# Minibinder variants against a response regulatory domain protein

The target is a response regulatory domain-containing protein from an unclassified Candidatus Omnitrophota bacterium, and the sequence shown may be just one domain of it.

Target sequence: MSGLTTAVETEKAYVLIIDDDPLLTKTLKKVLGREGYFVDTASNGEEGIRKAKSGFFHLVLCDIRMPGLDGLMTIQHIKDFQKKAGVGKSGFIVITAYDSDENRQNAFQLGVTDFLVKPFDLDKFLGVIEHNASPLAQETPIEEVQKLNQRLKRLLSALPHYDQPKPNPRT

Starting binder, 78 residues: SLKESEFDSQDEYLYYLDIKENPAEKAEVLKQDLKDNIEYTKGHIKRTKSKKDKKLFKEELEIAKKELKKLKEYMKEQ

Predicted complex (target, then binder):
Amino acid sequence: MSGLTTAVETEKAYVLIIDDDPLLTKTLKKVLGREGYFVDTASNGEEGIRKAKSGFFHLVLCDIRMPGLDGLMTIQHIKDFQKKAGVGKSGFIVITAYDSDENRQNAFQLGVTDFLVKPFDLDKFLGVIEHNASPLAQETPIEEVQKLNQRLKRLLSALPHYDQPKPNPRT
Amino acid sequence: SLKESEFDSQDEYLYYLDIKENPAEKAEVLKQDLKDNIEYTKGHIKRTKSKKDKKLFKEELEIAKKELKKLKEYMKEQ
């Protein structure tokens, strides 16, 4: 009786966690998953950018200190992409082991919405996520996917002769 | 050519115009954007429990896959 187990199947929000600590990201993904969030993770800035470019996320959590591309630059790249492509804008939360006025000011200049200072307990983590996710969770994923497909078709039509039908073979 | 009113924002329209001016460079960017959209849509198919929504995502996935194939063929002919 499959109908008896059908429930509302809408995720609370879509979250990307960018942090080079695999135990932390696995733990946070598991905790948020139990709370009804869709969660993906990335172990570095380059992977994080790729995933943010390939999926709708209401929130992106990004560690400042990572090997390679640092977290503030990672956020900047994602924001630049979202503006250029005209896709939905994510909220951004910075994760840091070091809380300084300079880091807060730099993140504020980028439009980061919140800070999580390591180490943090899970109740604080969940509170920050809920606070930041609730205002953003109005758009459905199917609506965003449909909008992205339509936008890409419009942009592709800028390529010379891209939409030109092939000649009738009987000519 | 599309009119500015057919775009969701002025920024999108300006990007459209930039593609017209730089088609070879921007075709590579658009190819990656299509691949990214495909992966995004596949993720939703895997995680959604609604049969109705899963069917809608699969339809959008096929649209995106056909568009990626079309773009790849276009790029070979350039």

The site follows a target helix from Pro141 to Ala158, continues into the loop through Asp163, and includes a patch around Tyr14, Phe38 and Phe56. The binder meets it with three helices and an N-terminal loop. Structures and binding effects all come from computational prediction, not from measurement. Each variant applies its swaps to the parent sequence, the best binder up to that point.

## 1. N37E and E39Q

With N37E and E39Q, predicted affinity is essentially unchanged. Both lie in binder helix 2. Glu37, like the asparagine, packs against target Leu148 and Leu152 and hydrogen-bonds to Asn149, while binder position 39 still only grazes target Ser54. Neither swap is kept.

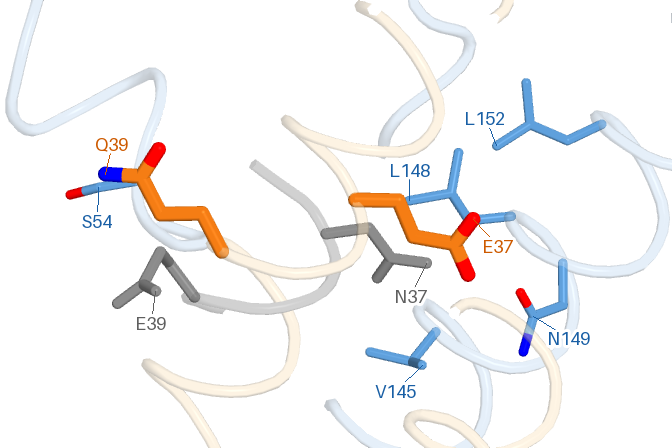
N37E and E39Q near target Ser54, Leu148, Asn149 and Leu152, with old side chains gray, new ones orange and target residues blue. In every panel, a dashed line is a polar contact in that particular model; only those that persist from model to model count as bonds in the text.

## 2. D8E, Y15M, K20Q and E73K

The swaps D8E, Y15M, K20Q and E73K leave predicted affinity level, so the parent sequence stays. Binder Glu8 preserves the salt bridge to target Arg154. In helix 1, Met15 and Gln20 inherit the contacts with target Leu155 and Ala158, respectively. Binder position 73 has no stable partner with either charge.

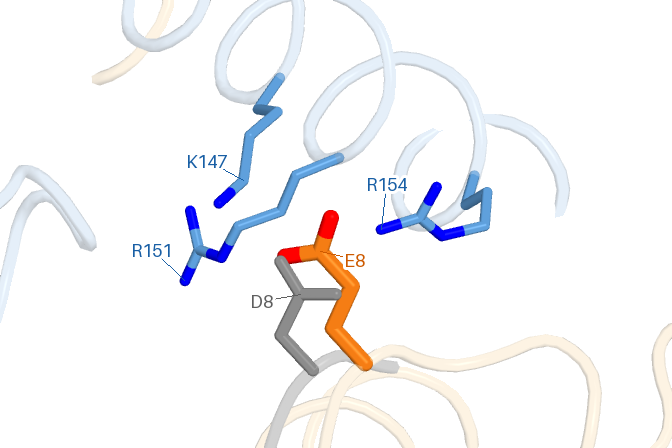
D8E beside target Lys147, Arg151 and Arg154.

## 3. I19V, K20L, I63E and A64N

Combining I19V, K20L, I63E and A64N makes little difference to predicted affinity. The shorter binder Val19 loses target Leu155, Leu20 still meets target Ala158, and Glu63 remains peripheral. In helix 3, Asn64 gains a hydrogen bond to target Asn149, but binder Glu60 loses its backbone bond to that residue. Gains and losses may cancel, and the swaps are dropped.

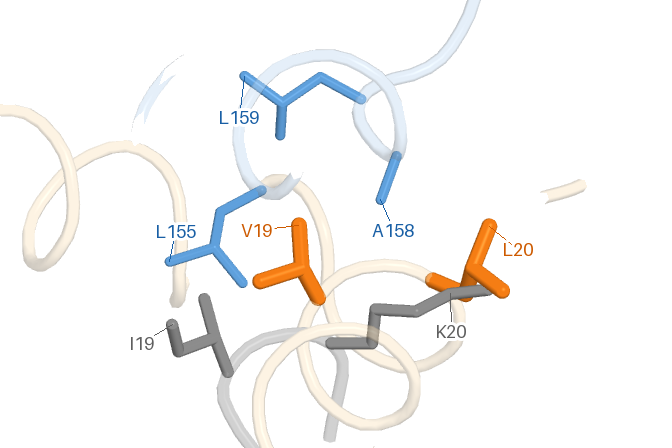
I19V and K20L with target Leu155, Ala158 and Leu159.

## 4. L34F and K49E

After L34F and K49E, predicted affinity holds steady. The larger Phe34 in helix 2 reaches target Leu156 as well as Leu152. Binder Glu49, however, puts a negative charge near target Glu11, possibly offsetting the added packing. The parent sequence is retained.

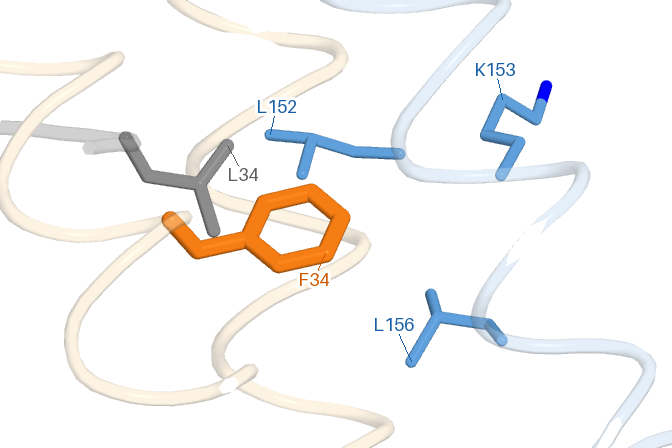
L34F next to target Leu152, Lys153 and Leu156.

## 5. E6S and F57L

E6S with F57L gives about the same predicted affinity and is not adopted. Binder residue 6 bonds to target Arg154 through its backbone, which serine can also supply. In helix 3, Leu57 gives up target Pro141 but still covers the nonpolar Ile142 and Val145.

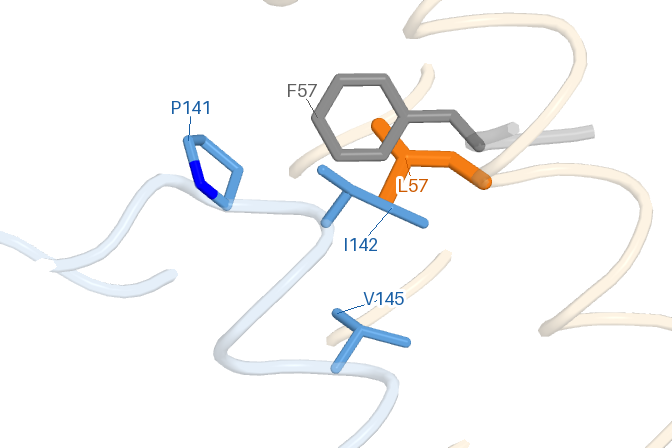
F57L against target Pro141, Ile142 and Val145.

## 6. F57A and L71S

For F57A and L71S, predicted affinity barely moves. Binder Ala57 only brushes target Ile142, and Ser71 loses the leucine's packing on target Leu156 and Tyr162. Binder Leu34 picks up target Leu156, but the contacts do not really explain this tolerance. The parent sequence stands.

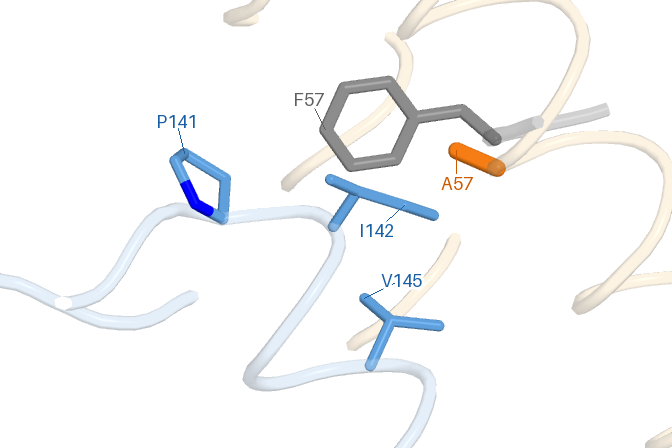
F57A with target Pro141, Ile142 and Val145.

## 7. F7Q, D36H, T41F and E67S

When F7Q, D36H, T41F and E67S are introduced, predicted affinity falls sharply and the variant is discarded. The binder cannot be placed reliably, so its new contacts are unknown. In the parent sequence, Phe7 rests on target Arg154, Thr41 rests on target Val145, and Glu67 hydrogen-bonds to target Tyr162. Crowding at position 41 or the loss of these contacts could be responsible.

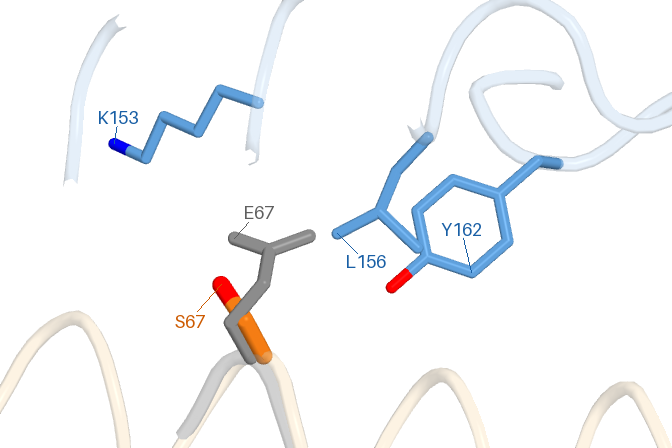
E67S, laid onto the parent's pose, near target Lys153, Leu156 and Tyr162.

## 8. E12L, Y15L, H44R and F57Q

E12L, Y15L, H44R and F57Q together produce no clear shift in predicted affinity. Binder Leu12 trades a salt bridge with target Arg154 for packing on Leu155, which binder Leu15 also touches. Arg44 in helix 2 leaves target Tyr14 and pairs with Glu144, while binder Gln57 loses target Val145. These exchanges appear to balance, and none is kept.

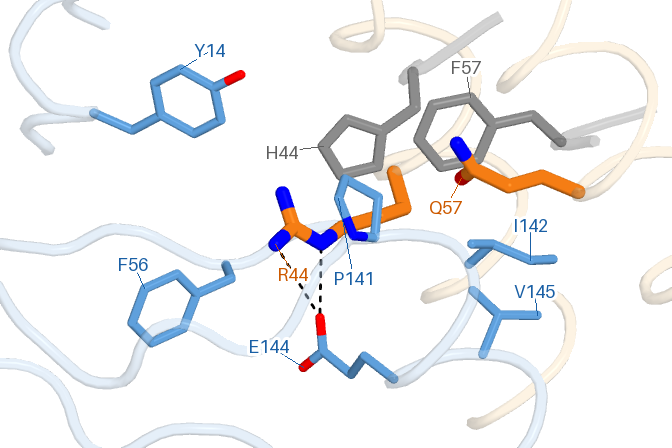
H44R and F57Q among target Tyr14, Pro141, Ile142, Glu144 and Val145.

## 9. D8E and H44N

With D8E and H44N, predicted affinity rises, and this variant becomes the parent sequence. Binder His44 packed against target Tyr14 and Pro141, whereas the compact amide of Asn44 hydrogen-bonds to the backbone of target Phe56. Nearby, binder Tyr40 gains target Phe81. Binder Glu8 loses the salt bridge to target Arg154 and brought no evident gain in variant 2, so H44N is the likelier contributor, although it is not tested alone.

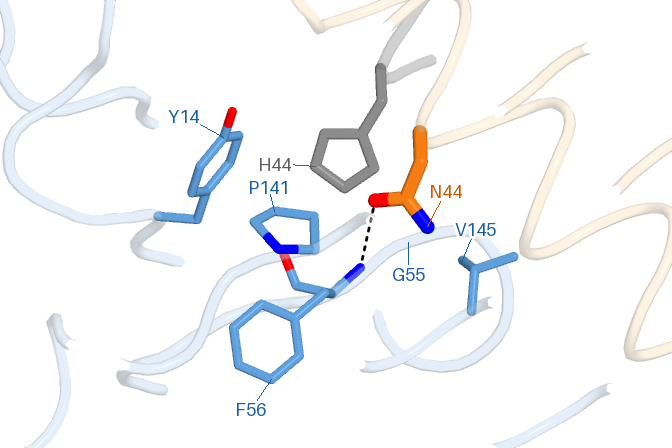
H44N beside target Tyr14, Gly55, Phe56 and Pro141.

## 10. I19W, K20T, E39N and N44M

With I19W, K20T, E39N and N44M, predicted affinity falls, and the parent sequence stays. Binder Met44 packs on target Tyr14, Gly55 and Pro141 but cannot reproduce the amide's bond to Phe56, although binder Tyr40 now bonds to that backbone. Binder Trp19 keeps target Leu159 while losing Leu155 and Ala158, and Thr20 and Asn39 have no lasting partner. Both thinner helix 1 packing and the loss of Asn44 may contribute.

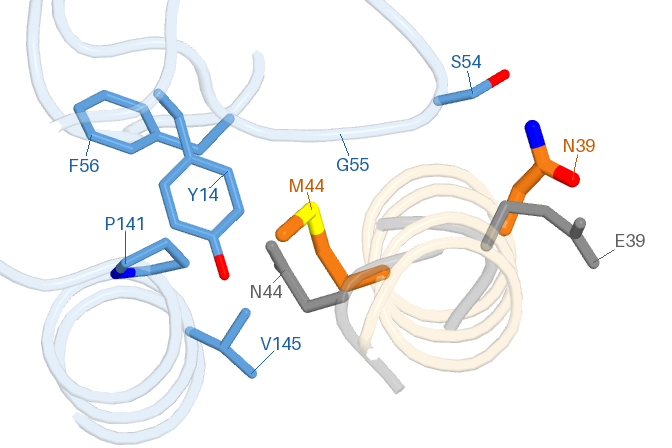
N44M and E39N near target Tyr14, Ser54, Gly55, Phe56 and Pro141.

## 11. F57L and K70R

F57L and K70R raise predicted affinity, and both are carried forward. Binder Leu57 again keeps target Ile142 and Val145 while releasing Pro141, which binder Asn44 now touches. Arg70 in helix 3 stays on target Tyr162 but lacks the lysine's salt bridge to Asp163. Since F57L gave no evident gain in variant 5, the benefit may come from Arg70 or from pairing Leu57 with Asn44.

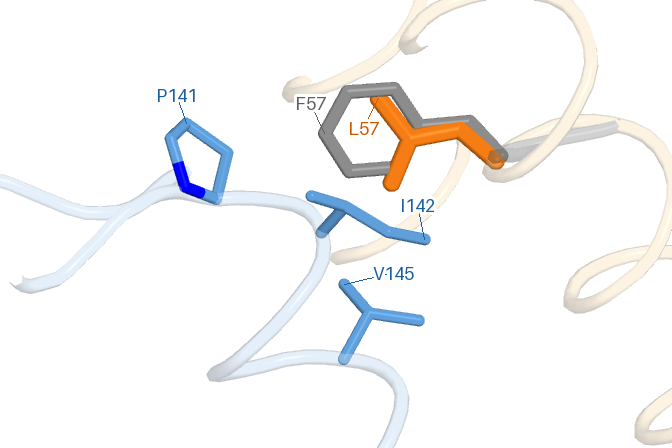
F57L alongside target Pro141, Ile142 and Val145.

## 12. P23I, N37H, T41I and R47K

On adding P23I, N37H, T41I and R47K, predicted affinity falls steeply, and the swaps are dropped. The parent's Arg47, in helix 2, lies against target Tyr14, Phe38, Gly55 and Phe57 and bonds to the Phe56 backbone. Lysine keeps all of this except Tyr14. Binder Ile23, His37 and Ile41 preserve their predecessors' partners, so the contacts leave the size of the drop unexplained.

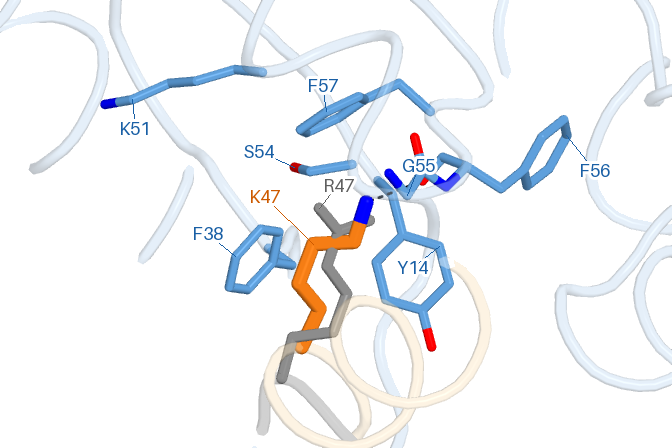
R47K with target Tyr14, Phe38, Gly55, Phe56 and Phe57.

## 13. I19V, T41I, N44L and R47F

The set I19V, T41I, N44L and R47F brings a large fall in predicted affinity and is not retained. Binder Leu44 and Phe47 have no polar side-chain groups, and both hydrogen bonds to the target Phe56 backbone disappear. Phe47 keeps only target Phe38. I19V was tolerated in variant 3, but T41I remains a suspect: Ile41 still touches target Val145, yet every variant replacing Thr41 has fallen sharply.

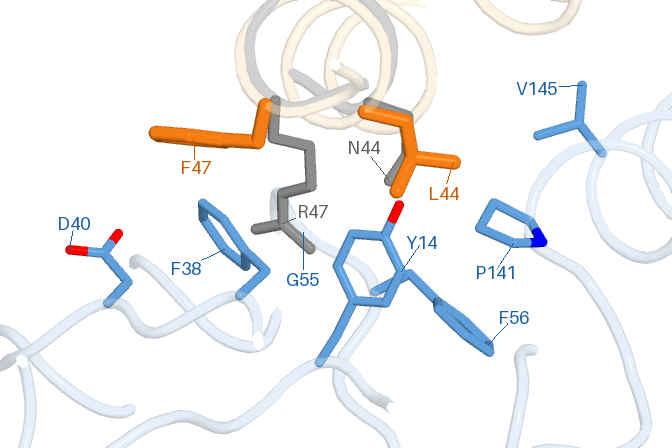
R47F and N44L near target Tyr14, Phe38, Phe56 and Pro141.

## 14. R47I and K51Y

Under R47I and K51Y, predicted affinity falls, leaving the parent sequence in place. Binder Ile47 packs on target Tyr14, Phe38 and Gly55 but loses Phe57 and the bond to Phe56. Binder position 51 makes no stable contact before or after, which points to the arginine. Its long side chain and flat, hydrogen-bonding tip probably suit aromatic rings bordering exposed backbone.

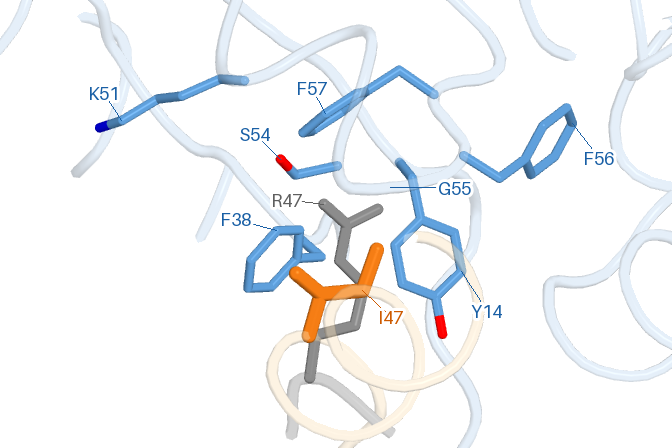
R47I among target Tyr14, Phe38, Gly55, Phe56 and Phe57.

## 15. E6D, A27S, D33M and A64Q

With E6D, A27S, D33M and A64Q, predicted affinity rises, and the swaps are kept. Where binder Asp33 hardly reached target Leu152, the nonpolar Met33 packs against Ala85, Leu152 and Leu155. Binder Gln64 hydrogen-bonds to target Asn149, while binder Asn37 loses its bond there. Binder Asp6 remains marginal, and Ser27 loosens contact with target Leu159. Met33 and Gln64 are plausible contributors, but neither is isolated.

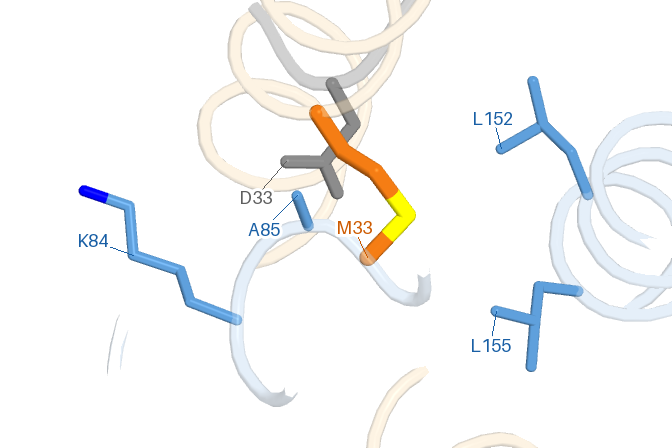
D33M beside target Lys84, Ala85, Leu152 and Leu155.

## What the predictions favor

The best design is variant 15, with predicted affinity far above the start and a confidently modelled interface. It carries E6D, D8E, A27S, D33M, H44N, F57L, A64Q and K70R.

Final binder: SLKESDFESQDEYLYYLDIKENPAEKSEVLKQMLKDNIEYTKGNIKRTKSKKDKKLLKEELEIQKKELKRLKEYMKEQ

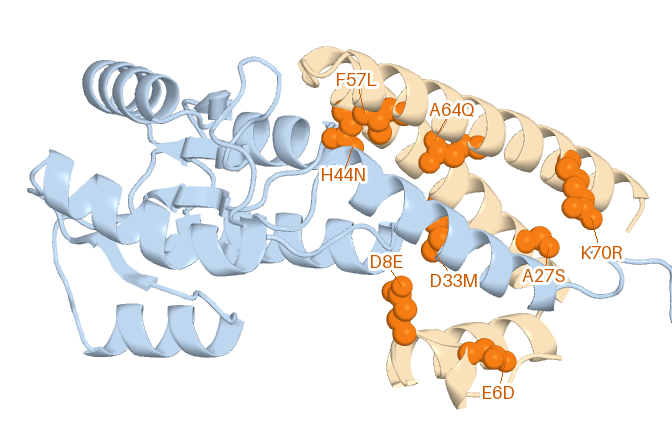
The final complex, with the target pale blue, the binder pale orange and side chains that differ from the start as orange spheres.

The predictions favor nonpolar cover for target Leu152, Leu155, Leu156 and Leu159, supplied by binder Tyr15, Tyr16, Ile19, Leu30, Met33 and Leu34. At the aromatic patch they favor side chains that both pack and hydrogen-bond, with binder Asn44 and Arg47 engaging the target Phe56 backbone beside binder Tyr40. Polar binder residues at 60 and 64 suit target Asn149, and binder Glu67, Arg70, Leu71 and Tyr74 surround target Tyr162. Binder position 57 tolerates several side chains, with leucine in the best design.

The predictions disfavor nonpolar residues at binder positions 44 and 47, and replacing Thr41 with a larger hydrophobic residue. Because every variant combines swaps, these position-specific preferences remain inferences.